# Nanobody substitutions against an actinomycete YjbR protein

The nanobody covered a stretch of β-strands and their adjoining loops on the target, a YjbR protein from Actinomycetes. This surface combined a cluster of arginines, a patch of valines, glycines and aromatic residues, and loops bearing serines, acidic residues and a leucine. Nothing was measured at the bench: all structures and effects on binding were computed.

Target sequence: MAVIEDVRALGTGLERSYQVYVRGRLRFRVGQIVYVGFSLDETVMGFAFPKEERAALVASEPHKFQLPSASELRFNWVHAELAALDPAEARELVVDAWRMVVPKKLSRAYDLAHPHGPG

Starting nanobody: EVQLVESGGGVVQPGGSLRLSCAASGFTLSNYEMYWYRQAAGIERELIATISAGGVTNYVDSVKGRFTISRDNSENTMYLQMNSLRAEDTGLYYCARYEDIFSDDAYWGQGTLVTVSS

This is the structural model for those sequences.
């Protein structure tokens, strides 16, 4: 069972990544791009994910993952209930979201430094 | 279509009370994080209170203990009970819903004016 504390350190630890609270909601950013965000009570994590693949993800594990609201379906993201995730799974989702918003060179450098994933 | 309509504003003496309403249409209010903002003349809107979809409330320090956010899901309406009002509470009060938990774009009501005057 994951909680925000299982992923919070990645929001500043991943290269070019920083954290900001916007109107009470925690966000992880690279530049101006939000790639992870949390609900006000920090129980739901939204994260960058290919929109072409997310229907399959949600269908495979509907207790973990949900589509974003209709107004956000044009963007590359998905929601997850943190309590339904393992901490390692939550960390991998965060790193994968970060990979979508950095140059491939940075993503590859991360993989070389972490051959067994984020832990 | 998503709409928010604030009401309940008025003129009140310091120490008085008002209850504001935010009637929502086009969506189920209890499925969304909801926000109260206020705006005094010449300054930017200030977040003052929130309620999560699960009903967890939060307040900025300047209103803690005096203001209470609540909702009536059968009426699809959110409330702000304001007690012990002060002159600095004067302003236009808005409710808001963001498009998504990631979004910076919000639906706003028209606002309801609260004037606290001696």
């Amino acid at each position: 069972m994951a909680v925000i504390e299982d992923v919070r350190a990645l929001g500043t630890g991943l290269e070019r990544s920083y954290q900001v609270y916007v109107r009470g909601r925690l966000r992880f950013r690279v530049g101006q791009i939000v790639y992870v965000g949390f609900s006000l009570d920090e129980t739901v994590m939204g994260f960058a994910f290919p929109k072409e693949e997310r229907a399959a993800l949600v269908a495979s594990e509907p207790h973990k993952f949900q589509l974003p609201s209709a107004s956000e379906l044009r963007f590359n993201w998905v929601h997850a209930e943190l309590a339904a995730l393992d901490p390692a799974e939550a960390r991998e989702l965060v790193v994968d979201a970060w990979r979508m918003v950095v140059p491939k060179k940075l993503s590859r450098a991360y993989d070389l430094a972490h051959p067994h994933g984020p832990g | 279509e998503v709409q928010l309509v604030e009401s309940g504003g008025g003129v009140v003496q310091p120490g008085g009370s008002l209850r504001l309403s935010c009637a929502a249409s086009g969506f189920t209010l209890s499925n969304y994080e909801m926000y109260w903002y206020r705006q005094a003349a010449g300054i930017e809107r200030e977040l003052i209170a929130t309620i999560s979809a699960g009903g967890v409330t939060n307040y900025v320090d300047s209103v803690k203990g005096r203001f209470t956010i609540s909702r009536d899901n059968s009426e699809n309406t959110m409330y702000l009970q304001m007690n012990s009002l002060r002159a600095e509470d004067t302003g236009l009060y808005y409710c808001a819903r963001y498009e998504d938990i990631f979004s910076d774009d919000a639906y706003w009501g028209q606002g309801t004016l609260v004037t606290v005057s001696s």

Numbering is sequential along each chain and follows no antibody scheme. In the starting model, the binder's CDR3 ran across the strands from Tyr98 to Asp104, CDR1 and CDR2 met the loop around target Leu40, and framework residues lay against target Arg23. Each variant was made from the incumbent, the best design up to that point, and compared with it.

## Y35L/F102I

The Y35L/F102I variant's predicted grip was looser than the starting design's. Binder Tyr35 had rested on target Leu40, and binder Phe102 on target Gly37, Gly46 and Trp77. The variant could not be placed reliably. Shorter, branched side chains may have fitted these surfaces poorly, but neither substitution could be blamed separately.

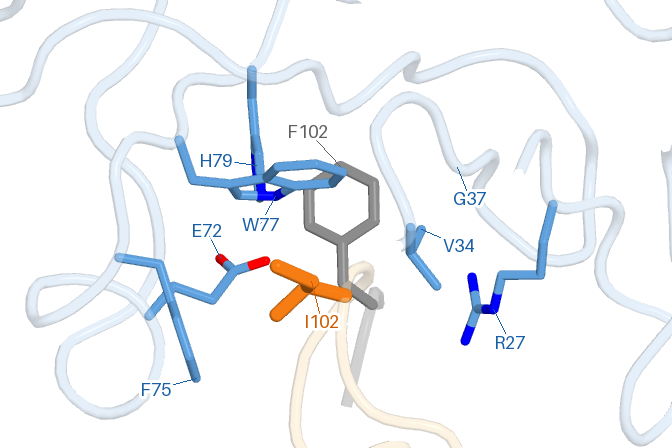
F102I is shown near target Val34, Gly37 and Trp77, with the old side chain gray, the new one orange and target residues blue. The close-ups each come from a single predicted structure, whose polar contacts are dashed; only those that persist from model to model count as bonds in the text.

## I51F

Carrying I51F, the nanobody was predicted to bind about as well as the incumbent, which was retained. Isoleucine and phenylalanine at this CDR2 position both only grazed target Leu40, so the added bulk probably had little to act on.

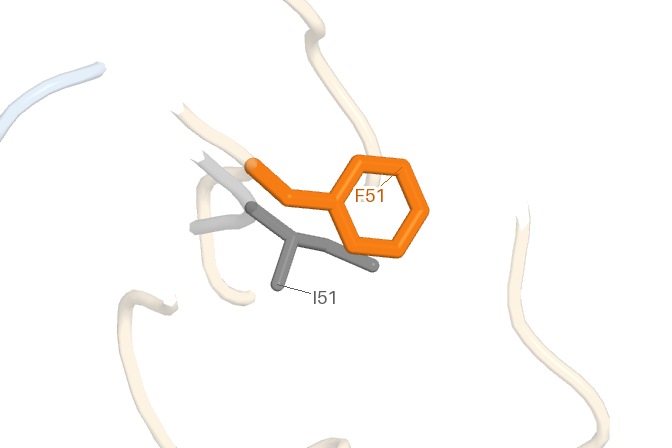
I51F is shown with no target residue close enough to be drawn.

## D104K

With D104K, affinity was expected to decrease. Binder Asp104 had formed a salt bridge with target Arg23, and the lysine variant gave no dependable complex. Reversing the charge beside several target arginines plausibly turned attraction into repulsion.

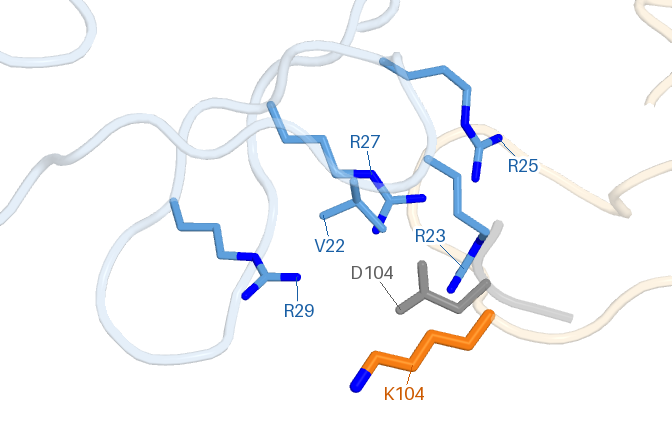
D104K is overlaid on the incumbent's pose beside target Arg23, Arg25, Arg27 and Arg29.

## D100I/S103G

The modelled grip of D100I/S103G was looser than before. Binder Asp100 had hydrogen-bonded to target Ser69 and His79, and the backbones of both replaced residues had bonded to target Arg25. No clear binding geometry emerged. Isoleucine lacks a polar side chain and glycine can make a loop more mobile, so either might have contributed.

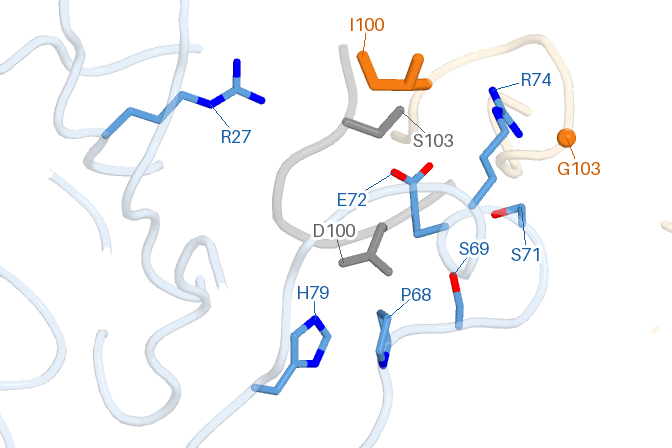
D100I/S103G is overlaid on the incumbent's pose near target Arg27, Ser69, Glu72 and His79.

## D104W

Carrying D104W, the nanobody was computed to be a weaker binder than the incumbent. Its position on the target was uncertain, but tryptophan could not have replaced the aspartate's salt bridge to target Arg23. Together with D104K, this suggested that a small acidic residue suited these basic surroundings.

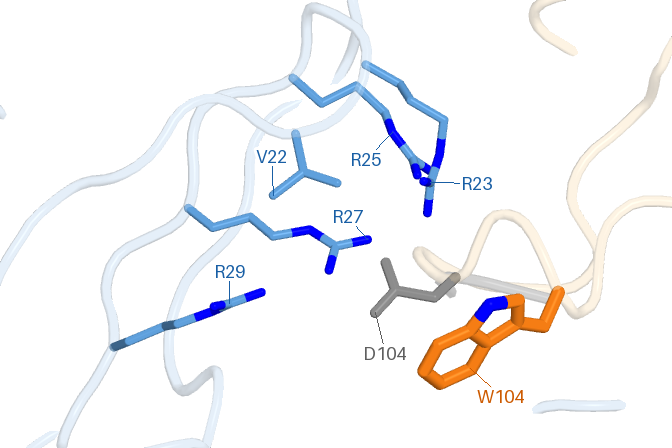
D104W is superimposed on the incumbent's pose beside target Val22, Arg23, Arg27 and Arg29.

## F102M

With F102M, predicted affinity increased, and the variant became the incumbent. Like phenylalanine, the methionine touched target Gly46 and Trp77. It left target Gly37 but reached target Val34, Tyr35, Val36 and Phe47, while its backbone bonded to target Arg27. A flexible, unbranched side chain probably followed this largely nonpolar surface better than a rigid ring.

Nearby, binder Asp100 gained contact with target Trp77, and binder Ile101 with target Phe38. Binder Asp104 exchanged its salt bridge to target Arg23 for packing against target Val22, so that particular pairing appeared dispensable.

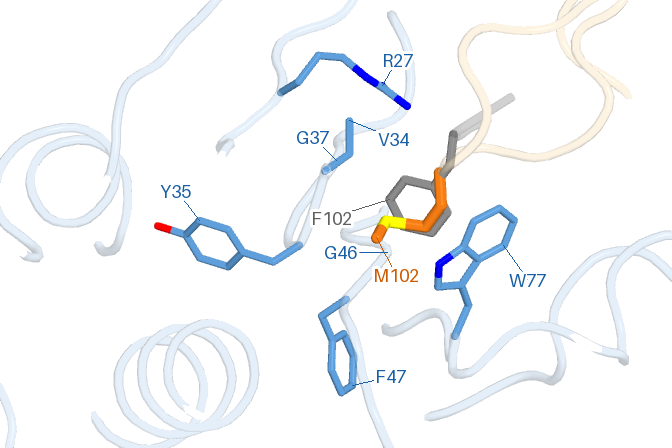
F102M is shown among target Arg27, Val34, Tyr35, Gly46, Phe47 and Trp77.

## D100N

The D100N variant's computed grip was far looser than the incumbent's. Asparagine kept the hydrogen bond to target His79 but lost those to target Ser69, along with the packing on Pro68 and Ser69. The backbone of binder Glu99 also let go of that serine. Aspartate offers two accepting oxygens, and turning one into an amide donor while removing the charge probably disrupted this network.

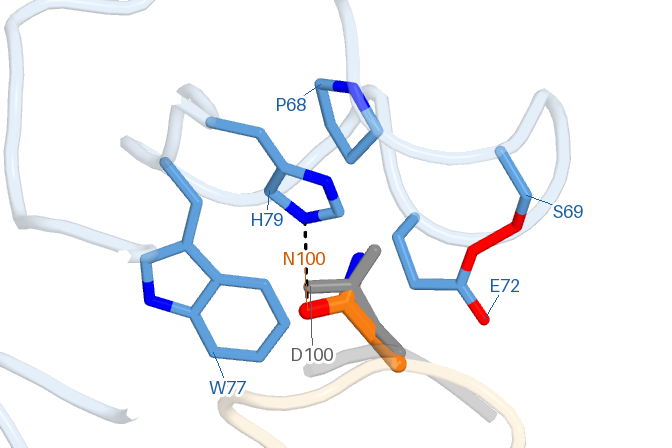
D100N is shown with target Pro68, Ser69, Glu72, Trp77 and His79.

## Y35E/Y107F

Carrying Y35E/Y107F, the nanobody was predicted to bind more weakly than the incumbent. Binder Glu35 made a salt bridge with target Arg25 but gave up the tyrosine's contact with target Leu40. That leucine also lost its backbone hydrogen bond with binder Glu33 and its packing against binder Thr50. Binder Tyr107 had only brushed target Ser71, and phenylalanine made no lasting contact. The new charge pair apparently did not repay the losses, although the two substitutions were not separated.

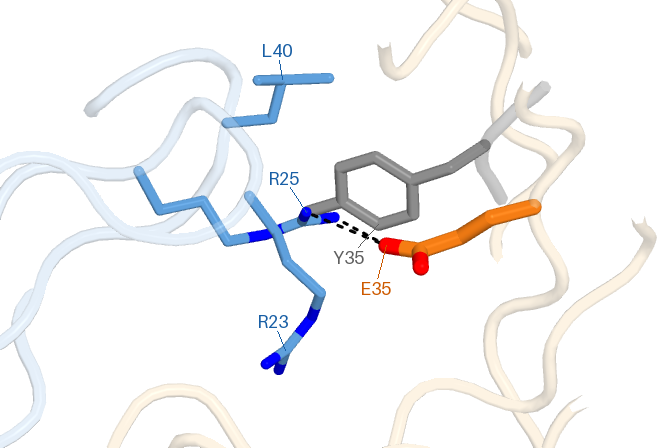
Y35E is shown with target Arg23, Arg25 and Leu40.

## Y98H/M102D

With Y98H/M102D, affinity was expected to fall steeply. Binder Tyr98 had hydrogen-bonded to target Arg23 and lain against Arg23 and Arg25, while binder Met102 had covered the nonpolar patch. The variant yielded no trustworthy arrangement. Burying an aspartate in that patch would probably be costly, though the smaller ring at binder position 98 may have shared the blame.

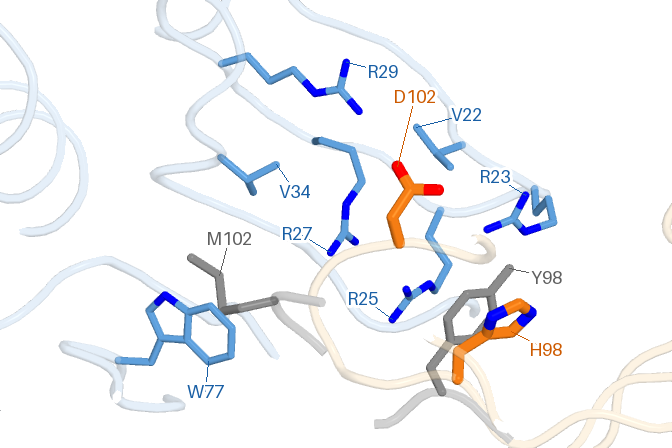
Y98H/M102D is overlaid on the incumbent's pose near target Arg23, Arg25, Val34 and Trp77.

## Y32K/E33D

The Y32K/E33D variant's predicted grip was tighter, and both CDR1 substitutions were carried forward. Binder Lys32, like the tyrosine, hardly reached target Ser69. Binder Asp33 kept the packing and backbone hydrogen bond with target Leu40 but no longer touched target Ser39. Elsewhere, binder Leu47 regained a contact with target Arg23 that had lapsed with F102M, while binder Asp100 lost part of its hold on target Ser69. These contacts did not explain the gain, and neither substitution could be credited alone.

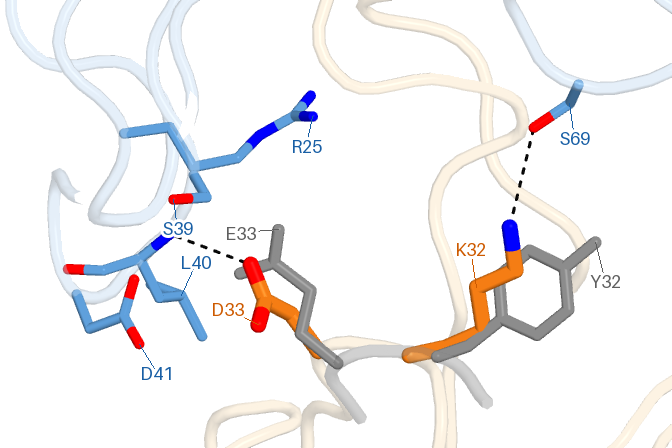
Y32K/E33D is shown near target Ser39, Leu40, Asp41 and Ser69.

## E99H/D104W

Carrying E99H/D104W, the nanobody was modelled as a much weaker binder. In the incumbent, binder Asp104 now formed salt bridges with target Arg27 and Arg29, while binder Glu99 bonded through its backbone to target Ser69 and lay against target Glu72. The variant's contacts could not be assigned with confidence. Losing the aspartate was a likely cause, given the earlier D104W result, but the histidine's share remained unknown.

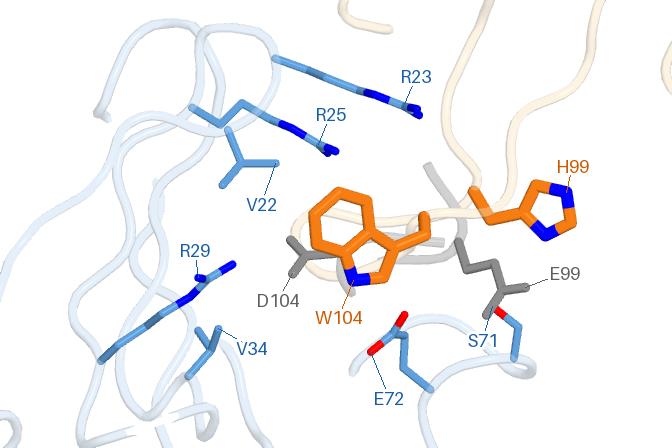
E99H/D104W is shown with target Arg23, Arg25, Arg29, Ser71 and Glu72.

## M102F

With the reversion M102F, computed affinity dropped sharply. The ring retained most of methionine's partners, exchanging target Tyr35 for Gly37. However, binder Asp100 and Ser103 both came away from target Trp77, and binder Tyr37 from target Arg23. The bulkier ring therefore seemed to fit at the expense of other parts of the interface.

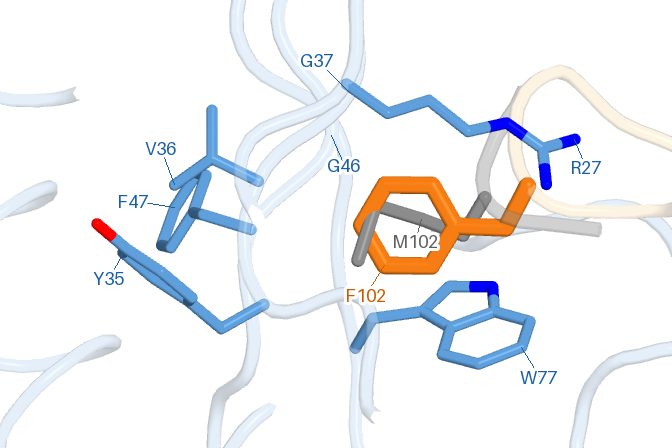
M102F is shown among target Tyr35, Val36, Gly37, Gly46, Phe47 and Trp77.

## Y98W

The modelled grip of Y98W was far looser than before. Tryptophan still lay against target Arg23 and Arg25 and also reached Val22, but the tyrosine's hydrogen bond to Arg23 disappeared. Binder Leu47 lost target Arg23 and binder Ile101 lost target Phe38, although the backbone of binder Asp104 gained a bond to that arginine. The missing hydroxyl and the larger ring may both have mattered.

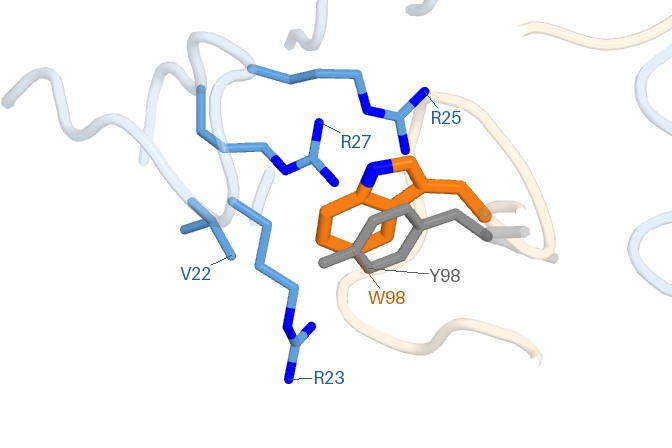
Y98W is shown beside target Val22, Arg23, Arg25 and Arg27.

## E99K

Carrying E99K, the nanobody was predicted to be a far stronger binder, and it became the incumbent. Binder Glu99 had held a negative charge close to target Glu72. Lysine kept the packing there and the backbone hydrogen bond to target Ser69. No salt bridge appeared, so relief of repulsion was the simplest explanation.

Farther away, binder Tyr35 settled against target Arg25, binder Tyr37 bonded to the backbone of target Arg23, and binder Leu47 shifted from target Arg23 to Gly24.

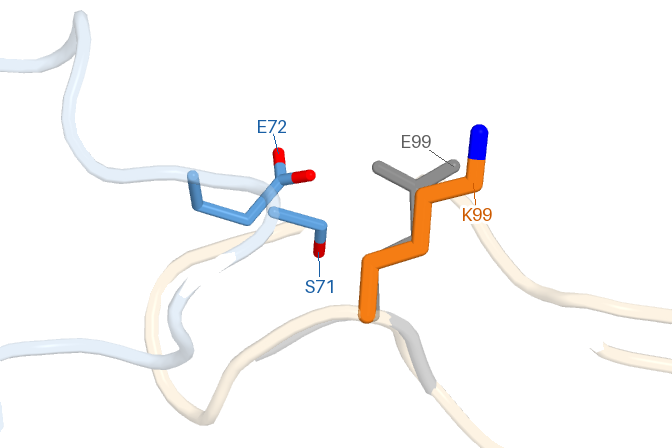
E99K is shown beside target Ser71 and Glu72.

## I101R

With I101R, affinity was expected to decrease greatly. Binder Ile101 had nestled against target Gly37, Phe38, Ser39, Val44 and His79, with its backbone bonded to target Arg25 and Arg27. No convincing complex was obtained for the variant. A long, positive side chain probably suited neither this close packing nor the neighboring arginines.

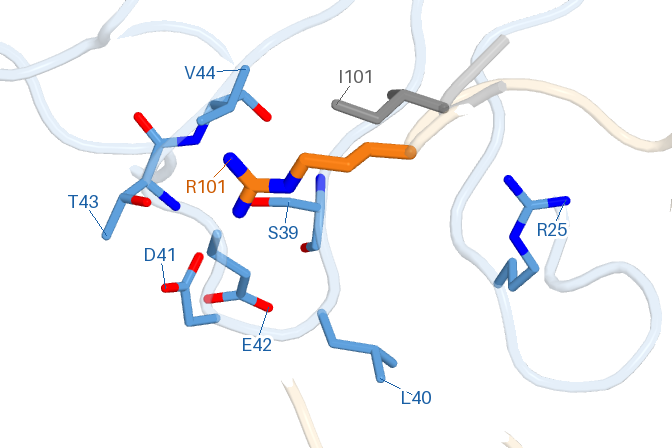
I101R is overlaid on the incumbent's pose near target Arg25, Ser39, Asp41 and Val44.

## D100G/M102F

The D100G/M102F variant's predicted grip was much looser than the incumbent's. Glycine preserved only the backbone bond to target Arg25, giving up the aspartate's contacts with target Pro68, Ser69, Glu72, Trp77 and His79. Phenylalanine gained target Gly37 and a backbone bond to Glu72 but lost target Tyr35 and Phe47. Both substitutions plausibly contributed, since single changes at each position had already fared badly.

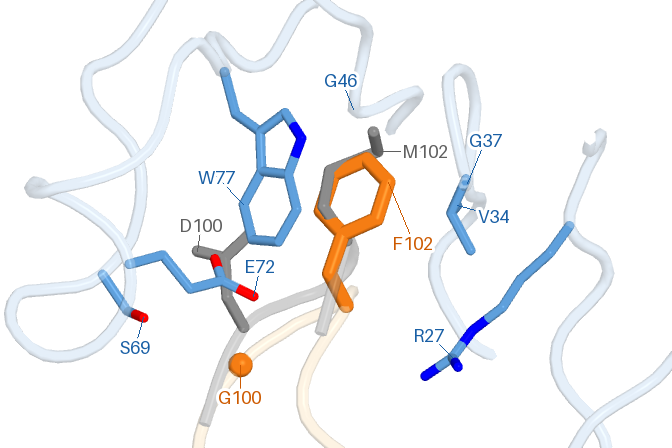
D100G/M102F is shown with target Arg27, Val34, Gly37, Ser69, Glu72 and Trp77.

## Y35M

Carrying Y35M, the nanobody was computed to bind much like the incumbent, and the tyrosine was kept. Binder Tyr35 had hydrogen-bonded to target Arg25 and touched Arg25 and Leu40, whereas methionine lay against target Arg23. Binder Ser52 picked up target Leu40 and the framework contacts rearranged around target Arg23, which may have offset the losses.

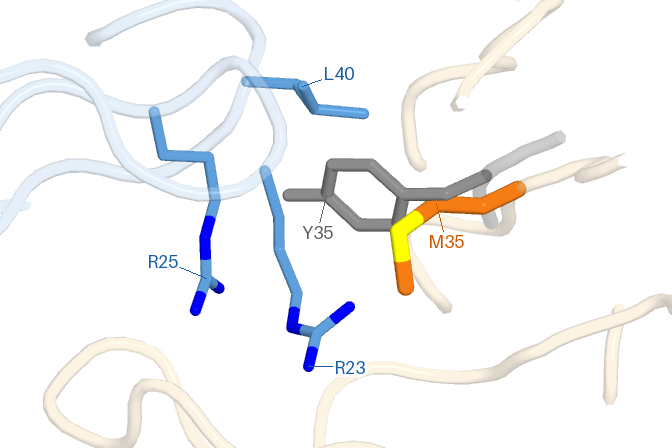
Y35M is shown with target Arg23, Arg25 and Leu40.

## Y32K/E33D/E99K/F102M

The best design overall combined F102M, Y32K/E33D and E99K. It ranked far above the start in predicted binding, and its interface was modelled with confidence.

Final nanobody: EVQLVESGGGVVQPGGSLRLSCAASGFTLSNKDMYWYRQAAGIERELIATISAGGVTNYVDSVKGRFTISRDNSENTMYLQMNSLRAEDTGLYYCARYKDIMSDDAYWGQGTLVTVSS

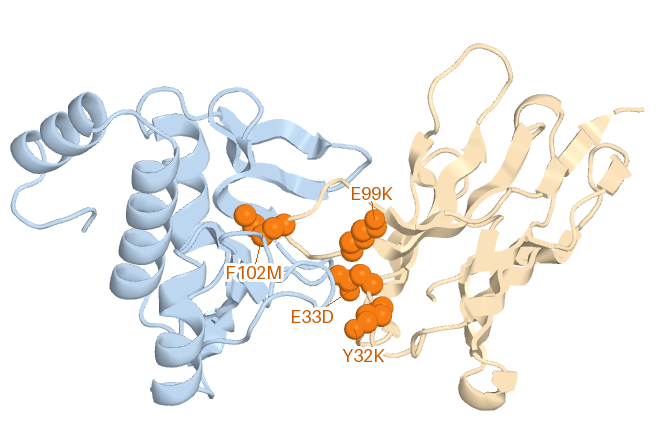
The final complex is shown with the target pale blue, the binder pale orange and the Y32K/E33D/E99K/F102M side chains as orange spheres.

## What the predictions favored

The predictions favored an interface carried by binder residues 98 to 104, whose backbone bonded to target Arg23, Arg25, Arg27 and Ser69. At its center they favored nonpolar side chains on the target's strands: isoleucine over arginine at 101, and flexible methionine over phenylalanine at 102. On the flanks they favored binder Tyr98 against target Arg23 and Arg25, and binder Asp100 between target Ser69 and His79. Even conservative replacements there, tryptophan and asparagine respectively, carried large predicted costs.

Charge preferences were local. Binder position 104 did best with aspartate beside the target's arginines, and lysine or tryptophan there was to be avoided. Position 99, beside target Glu72, did much better with lysine than with an acid.

Outside CDR3 there was more latitude. Binder Lys32 and Asp33 were favored as a pair, position 51 tolerated phenylalanine, and position 35 accepted tyrosine or methionine, while leucine and glutamate there appeared only in losing double substitutions. Above all, the predictions argued against putting charge on the nonpolar patch, setting like charges side by side, or disturbing the hydrogen bonds of binder Tyr98 and Asp100.